An exposed β-strand offers backbone hydrogen bonds that water already satisfies, so a binder must replace them while also covering the oily side chains alongside. That is the problem at this site on the YorD domain-containing protein (bacteriophage SP-beta type) from Schleiferilactobacillus harbinensis. All structures and binding changes here are computed, and none has been checked by experiment.

Target sequence: MADNELKKVYRTYQTIRPDGTYFALMYWPPDVEVVHPYTTDPIPDELKAKLPFYDWSQLKWIDGSADTLKLQLSQLAAGLKSTGQTAATANTTATDAKTAAEGASSQAEQLQAALLEISDLVLSSTIAKDDTNPVEGGTK

Starting minibinder, 73 residues: EKLTFDFSKLSVEDFKKMDGFAMEDENGNIAFLYYDKKLKIFIIEVVMKDKEADDELVEKFAKEFQEELEKMQ

Backbone model:
Amino acid sequence: MADNELKKVYRTYQTIRPDGTYFALMYWPPDVEVVHPYTTDPIPDELKAKLPFYDWSQLKWIDGSADTLKLQLSQLAAGLKSTGQTAATANTTATDAKTAAEGASSQAEQLQAALLEISDLVLSSTIAKDDTNPVEGGTK
Amino acid sequence: EKLTFDFSKLSVEDFKKMDGFAMEDENGNIAFLYYDKKLKIFIIEVVMKDKEADDELVEKFAKEFQEELEKMQ
Repeated sequence: MADNELKKVYRTYQTIRPDGTYFALMYWPPDVEVVHPYTTDPIPDELKAKLPFYDWSQLKWIDGSADTLKLQLSQLAAGLKSTGQTAATANTTATDAKTAAEGASSQAEQLQAALLEISDLVLSSTIAKDDTNPVEGGTK
Repeated sequence: EKLTFDFSKLSVEDFKKMDGFAMEDENGNIAFLYYDKKLKIFIIEVVMKDKEADDELVEKFAKEFQEELEKMQ
């Protein structure tokens, strides 16, 4: 990992994440191929104050308002149903997207916990006089 | 405001076994550096507290991580 210019990459999601967005912002090495569900397409400035959602059928960011996404999901579901394979495929895709979003949220929580643990270890190794409090819950 | 960590005691092989390393700036934005075993790359993921964090701030985190990573052996 010896490059001076990281590549801005968005992981796209089809369902809203717990943080209220449809994406995770990442920086990757520039020589790594970016494929679905990731994109390097930048979020347009006009969408930054809205709810950016990456539409893979148009290969661009759109406003992810509930009405717009409900229309697109309804059209997809109708098309899948008409081919006779519709509900299982669409449901599997939606379920995978939700699982990925939950994993990303859990990873963010793990990052915060790791920061606290590393900071505590550094502090303990430099100033630890063992003034850890007595067990407060020791009245049994 | 330069986030510096002493990576000189940490090897790249040891870091790959870790869950990752996180830094928080004074605005509450969090940058996480980790190794993705499936993609076989180092990834910096940014969690913004406010939508107002701009690209320059996040790129600063990325450059600080690159500089610290270069200290590892």

The binder's third strand pairs with the target, I44 to target Y27 and V46 to target L25, while its second helix reaches target L6, K8 and Y27. Each variant is compared with the best design so far, the reference.

We begin with F to V at position 32, E to F at position 45 and A to L at position 62. Binder F32 has no steady contact, E45 lies against target M26, and A62 grazes target L6. Modelling suggests much poorer binding. No reliable pose emerges, and the mutations cannot be judged separately.

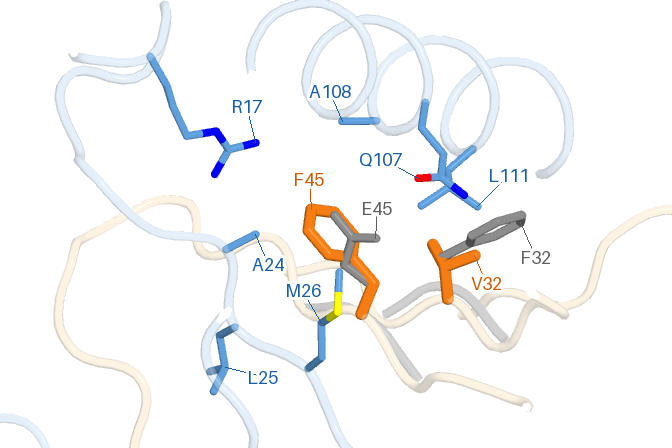
Positions 45 (E to F) and 32 (F to V) overlaid on the reference pose near target R17 and M26, with old side chains gray, new ones orange and target residues blue. In every panel, a dashed line is a polar contact in that particular model; a bond that most other predictions lack is treated as absent in the text.

A to D at position 62 changes that helix residue beside target L6 on its own. It produces far looser predicted binding, with no dependable placement. A carboxylate is probably a poor neighbour for leucine.

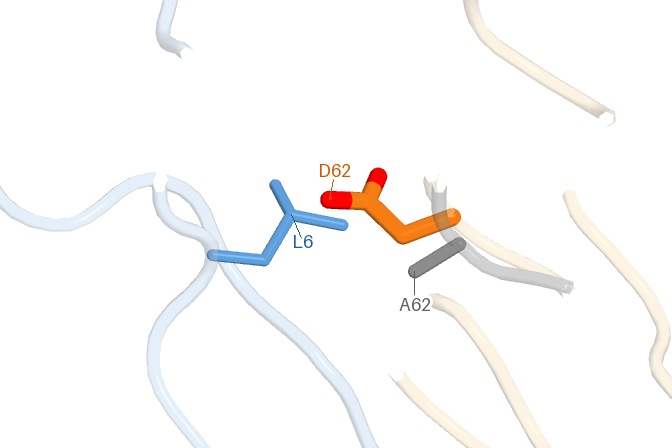
A to D at position 62, overlaid near target L6.

Next come A to M at position 22, I to W at position 43 and E to T at position 45. A22 makes no lasting contact, I43 covers target M26 and W28, and E45 touches M26. Predicted affinity comes out well behind, and the pose is uncertain. Tryptophan may crowd the strand pairing, though it is not tested alone.

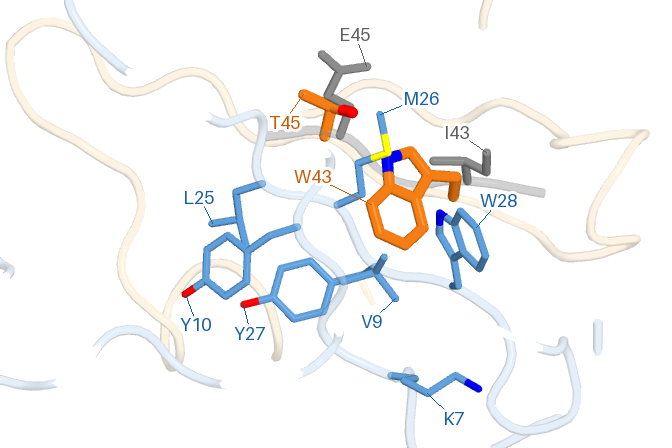
I to W at position 43 and E to T at position 45, overlaid near target M26 and W28.

I to V at position 41 removes one carbon from a side chain nestled against target W28, P29 and V32. The binder is predicted to bind much more weakly. Without a trustworthy pose, I can only infer that isoleucine's extra reach matters.

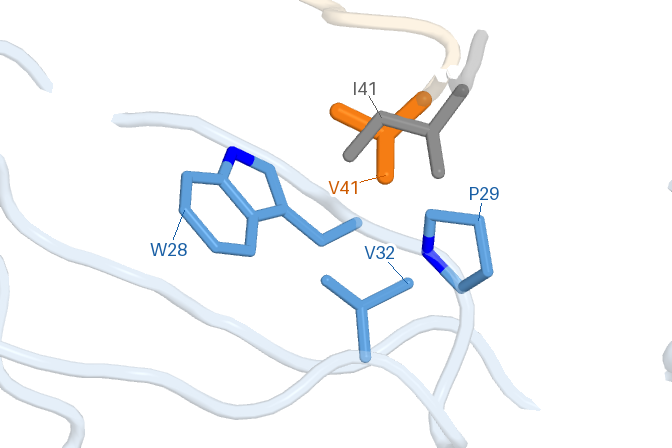
I to V at position 41, overlaid near target W28, P29 and V32.

Now take F to W at position 32, F to Y at position 42 and V to A at position 46. F32 has no stable contact, F42 brushes target Y27 and P29, and V46 pairs with target L25 while leaning on Y27. Against the reference, this variant is computed to bind far more weakly and finds no convincing pose. Alanine, smaller and a poorer strand former, is one possible cause.

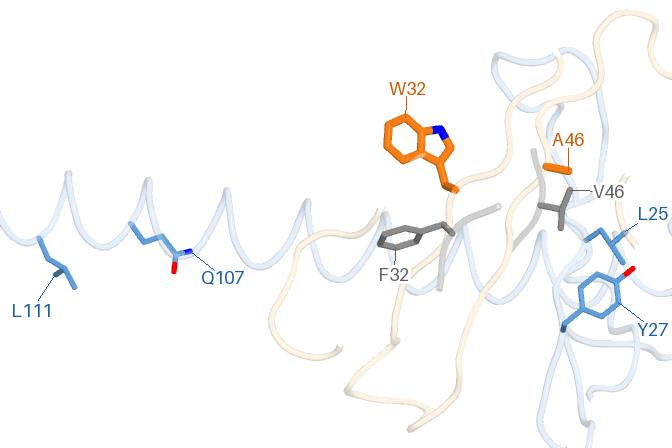
V to A at position 46 and F to W at position 32, with target L25 and Y27.

Another variant combines L to M at position 33, I to M at position 43 and Q to R at position 66. L33 holds no steady contact, I43 sits on target M26 and W28, and Q66 rests on target L6. The modelled hold is much weaker, and no pose is clear enough to show why.

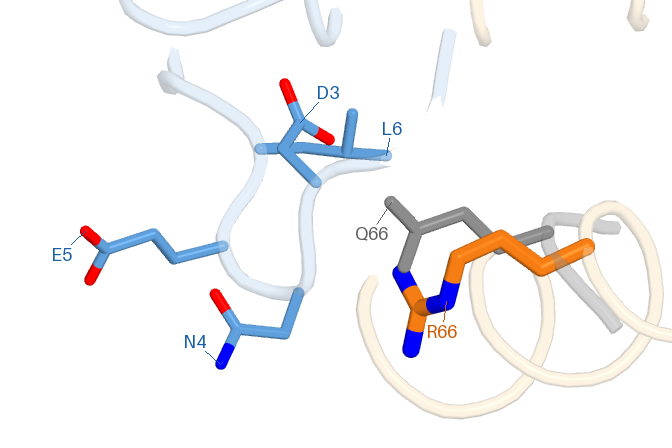
Q to R at position 66, overlaid near target E5 and L6.

Y to D at position 34 alters a second-strand residue that just reaches target M26. The calculation suggests far poorer binding, without a settled pose. So faint a contact hardly explains this; aspartate may disturb the binder's own sheet.

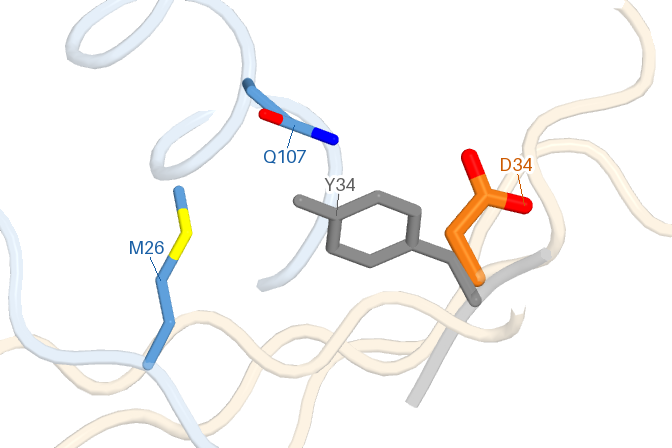
Y to D at position 34, overlaid near target M26.

F to M at position 21 involves a first-strand residue with no persistent target contact. It gives much looser predicted binding and no reliable pose. The contacts offer no explanation.

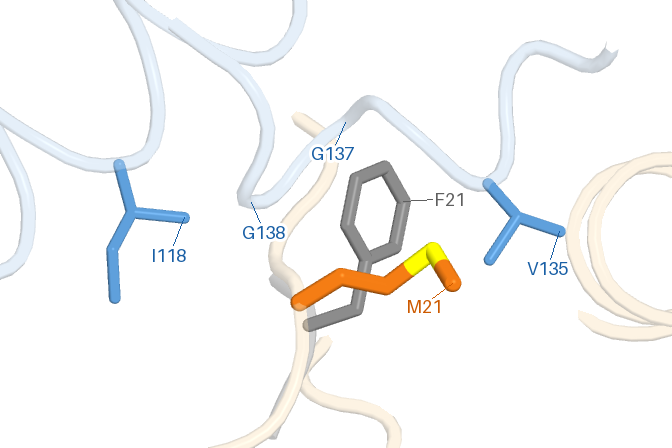
F to M at position 21, with target I118 and V135.

V to D at position 46 returns to the residue paired with target L25 and resting on Y27. Expected affinity falls far behind, and the placement is unresolved. Like alanine, aspartate probably gives up both strand preference and nonpolar cover for the ring.

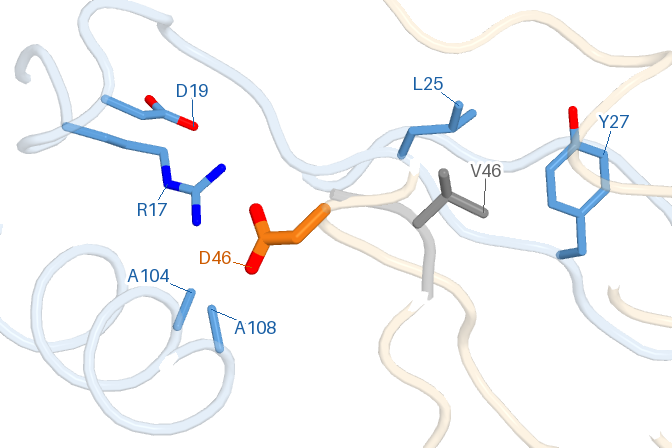
V to D at position 46, overlaid near target L25 and Y27.

Consider V to N at position 47 with Q to E at position 66. V47 has no steady partner, and Q66 lies on target L6. The binder is predicted to bind more strongly, and this becomes the reference. The pose shifts: N47 grazes target D19, and E66 leaves L6. Binder K2 now meets target E5, while binder L3 both packs against target L6 and hydrogen-bonds to its backbone. The gain plausibly comes from this newly engaged N-terminus, though neither mutation is isolated.

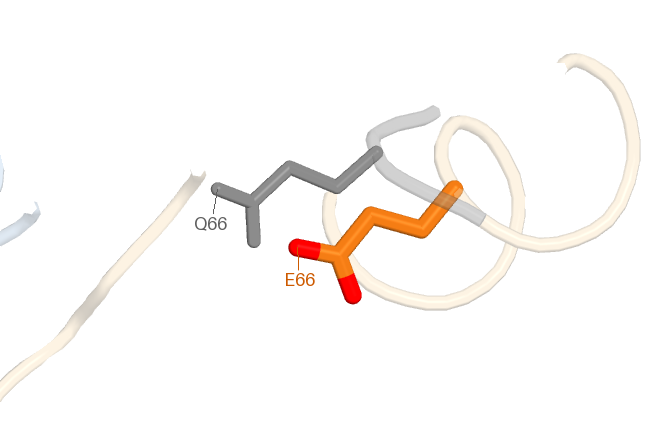
Q to E at position 66, with the old binder laid onto the new pose and no target residue close enough to draw.

Onto this go T to Y at position 4, S to N at position 11 and D to G at position 19. Of these binder loop residues, only T4 has a steady contact, with target N4. The variant is computed to bind tighter, and all three are kept. Y4 spans target N4 and E5, while N11 and G19 remain unengaged. The broad ring is the likeliest contributor, but the others may act indirectly.

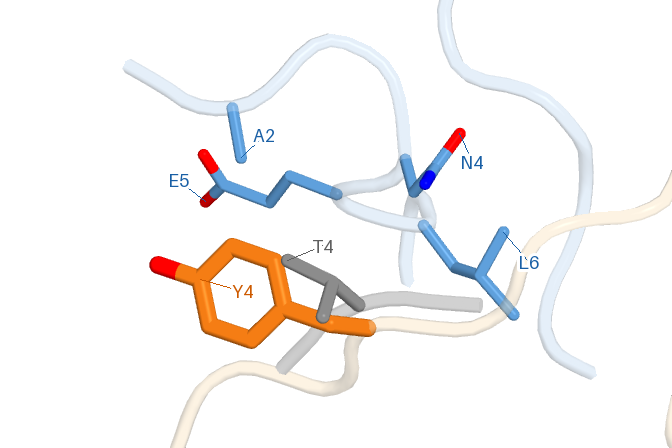
T to Y at position 4, with target N4 and E5.

A to L at position 62 now appears alone, where alanine has no steady contact in the current pose. The predicted hold is stronger, and leucine is carried forward. L62 reaches target L6, and binder E45 gains a salt bridge to target R17. A larger nonpolar side chain seems to close a gap that aspartate would suit badly. The earlier loss with this leucine presumably reflects its companion mutations or the different background.

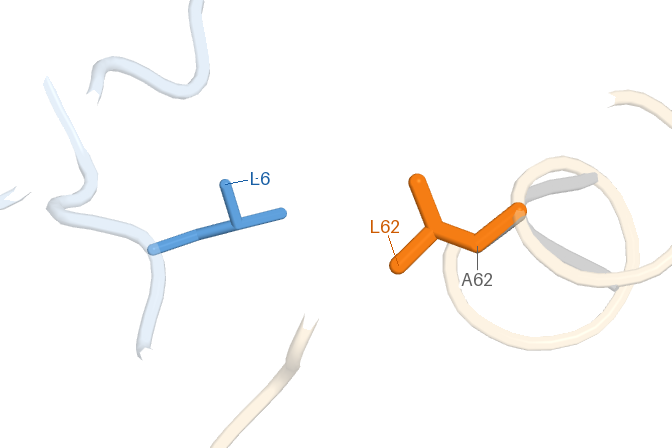
A to L at position 62, with target L6.

I to V at position 41 is then paired with N to H at position 47. I41 touches target W28, P29 and V32, and N47 by now hydrogen-bonds to target D19. Modelling suggests poorer binding. V41 no longer reaches W28, and H47 only skims target R17 and D19. Either loss could outweigh a new salt bridge from binder E52 to target K48, and the first fits valine's earlier result.

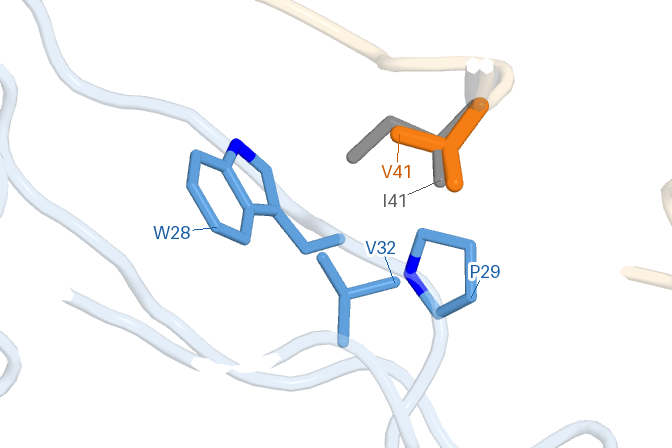
I to V at position 41, with target W28, P29 and V32.

F to Q at position 5 comes with K to M at position 51. F5 bonds to the backbone of target N4 and lies against target L6; K51 has no lasting contact. The pair produces looser predicted binding. Q5 keeps both contacts, M51 settles against target F23, I43 and K48, and binder D55 engages target K8 and Y27. However, binder L3 and F7 lose their packing on L6, and F7 also leaves target P29. Apparently the new contacts do not repay a loosened N-terminal cluster.

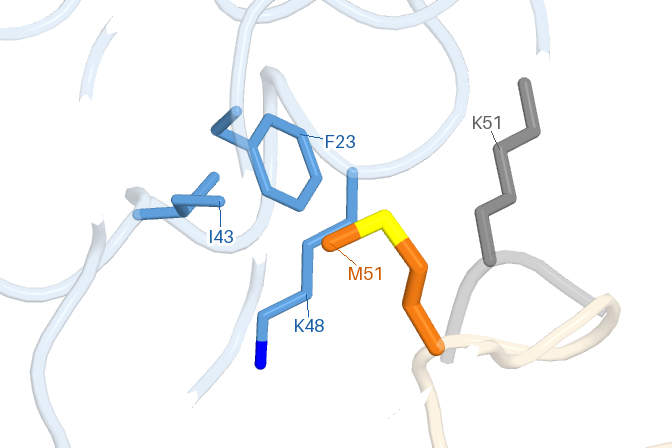
K to M at position 51, with the old binder laid onto the new pose near target F23, I43 and K48.

I to R at position 43 and E to K at position 45 change two residues lying on target M26; I43 also covers W28, and E45 pairs with R17. Computed affinity comes out far behind, with no credible pose. Probably arginine suits the oily patch poorly, and lysine turns attraction to R17 into repulsion.

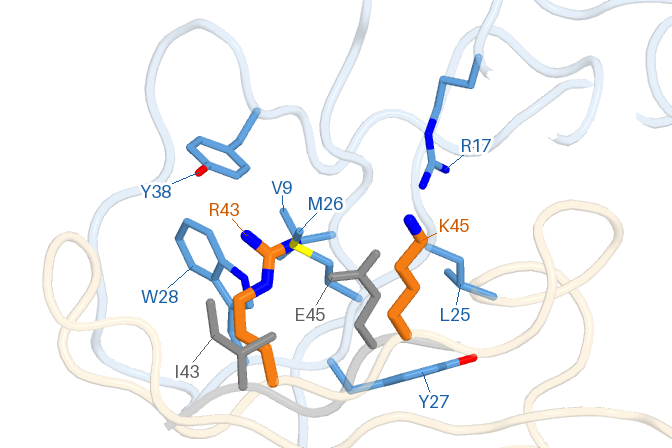
E to K at position 45 and I to R at position 43, overlaid near target R17, M26 and W28.

Next are L to V at position 3, L to A at position 39 and L to M at position 62. Binder L3 touches target L6 and Y27, L39 covers target W28 and Y38, and L62 meets L6. The binder is expected to bind much more weakly. V3 keeps its backbone bond and Y27 contact but stops packing on L6, A39 loses both partners, and M62 merely brushes L6 and Y27. This combined loss of nonpolar cover likely outweighs gains elsewhere, including a salt bridge from binder D55 to target K8.

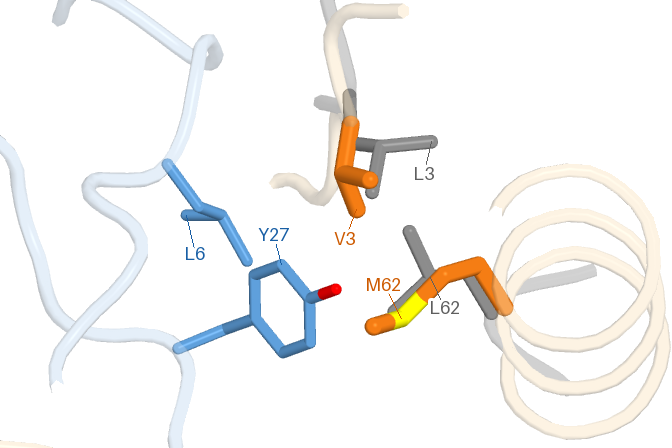
L to V at position 3 and L to M at position 62, with target L6 and Y27.

N to R at position 47 replaces the hydrogen-bond partner of target D19. Variant and reference are predicted to bind about the same, so asparagine stays. R47 loses that bond and sits near the like-charged target R17, while binder E52 forms a salt bridge to target K48. These effects may cancel.

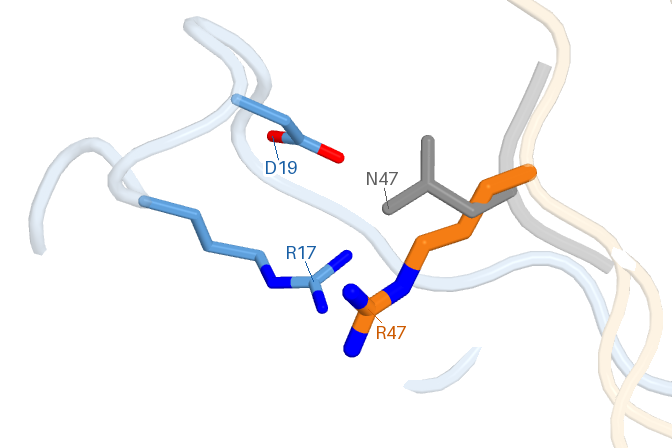
N to R at position 47, with target R17 and D19.

The best design therefore carries Y4, N11, G19, N47, L62 and E66. It is predicted to bind far better than the start, with a confidently modelled interface.

Final sequence: EKLYFDFSKLNVEDFKKMGGFAMEDENGNIAFLYYDKKLKIFIIEVNMKDKEADDELVEKFLKEFEEELEKMQ

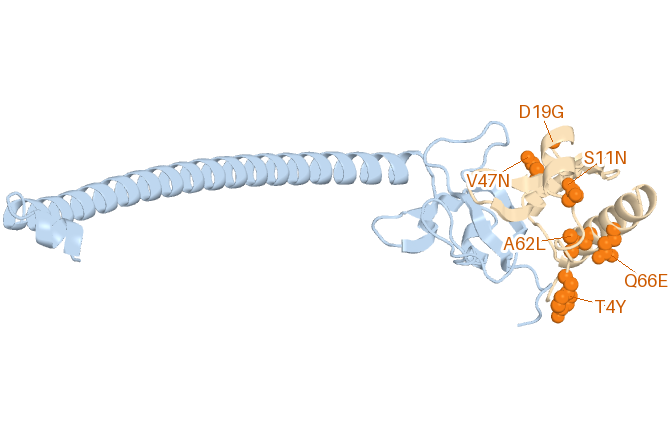
The final complex, target pale blue and binder pale orange, with side chains that differ from the start as orange spheres.

The predictions favor a binder that pairs its backbone with the target twice: through positions 44 and 46 to target Y27 and L25, and through positions 3 and 5 to target L6 and N4. Around these they favor ample nonpolar side chains, with binder L3, F5, F7 and L62 enclosing target L6, V46 and V58 on Y27, and L39, I41 and I43 over the patch around W28. At the rim, binder E45 complements target R17 and Y4 covers target N4 and E5, while position 47 accepts asparagine or arginine. The evidence is most direct for isoleucine at 41 and leucine at 62, since many other positions change only in groups. The predictions argue against shortening the hydrophobic contacts, placing aspartate at 34, 46 or 62, making 43 and 45 both positive, or treating binder F21 as dispensable because it has no steady target contact.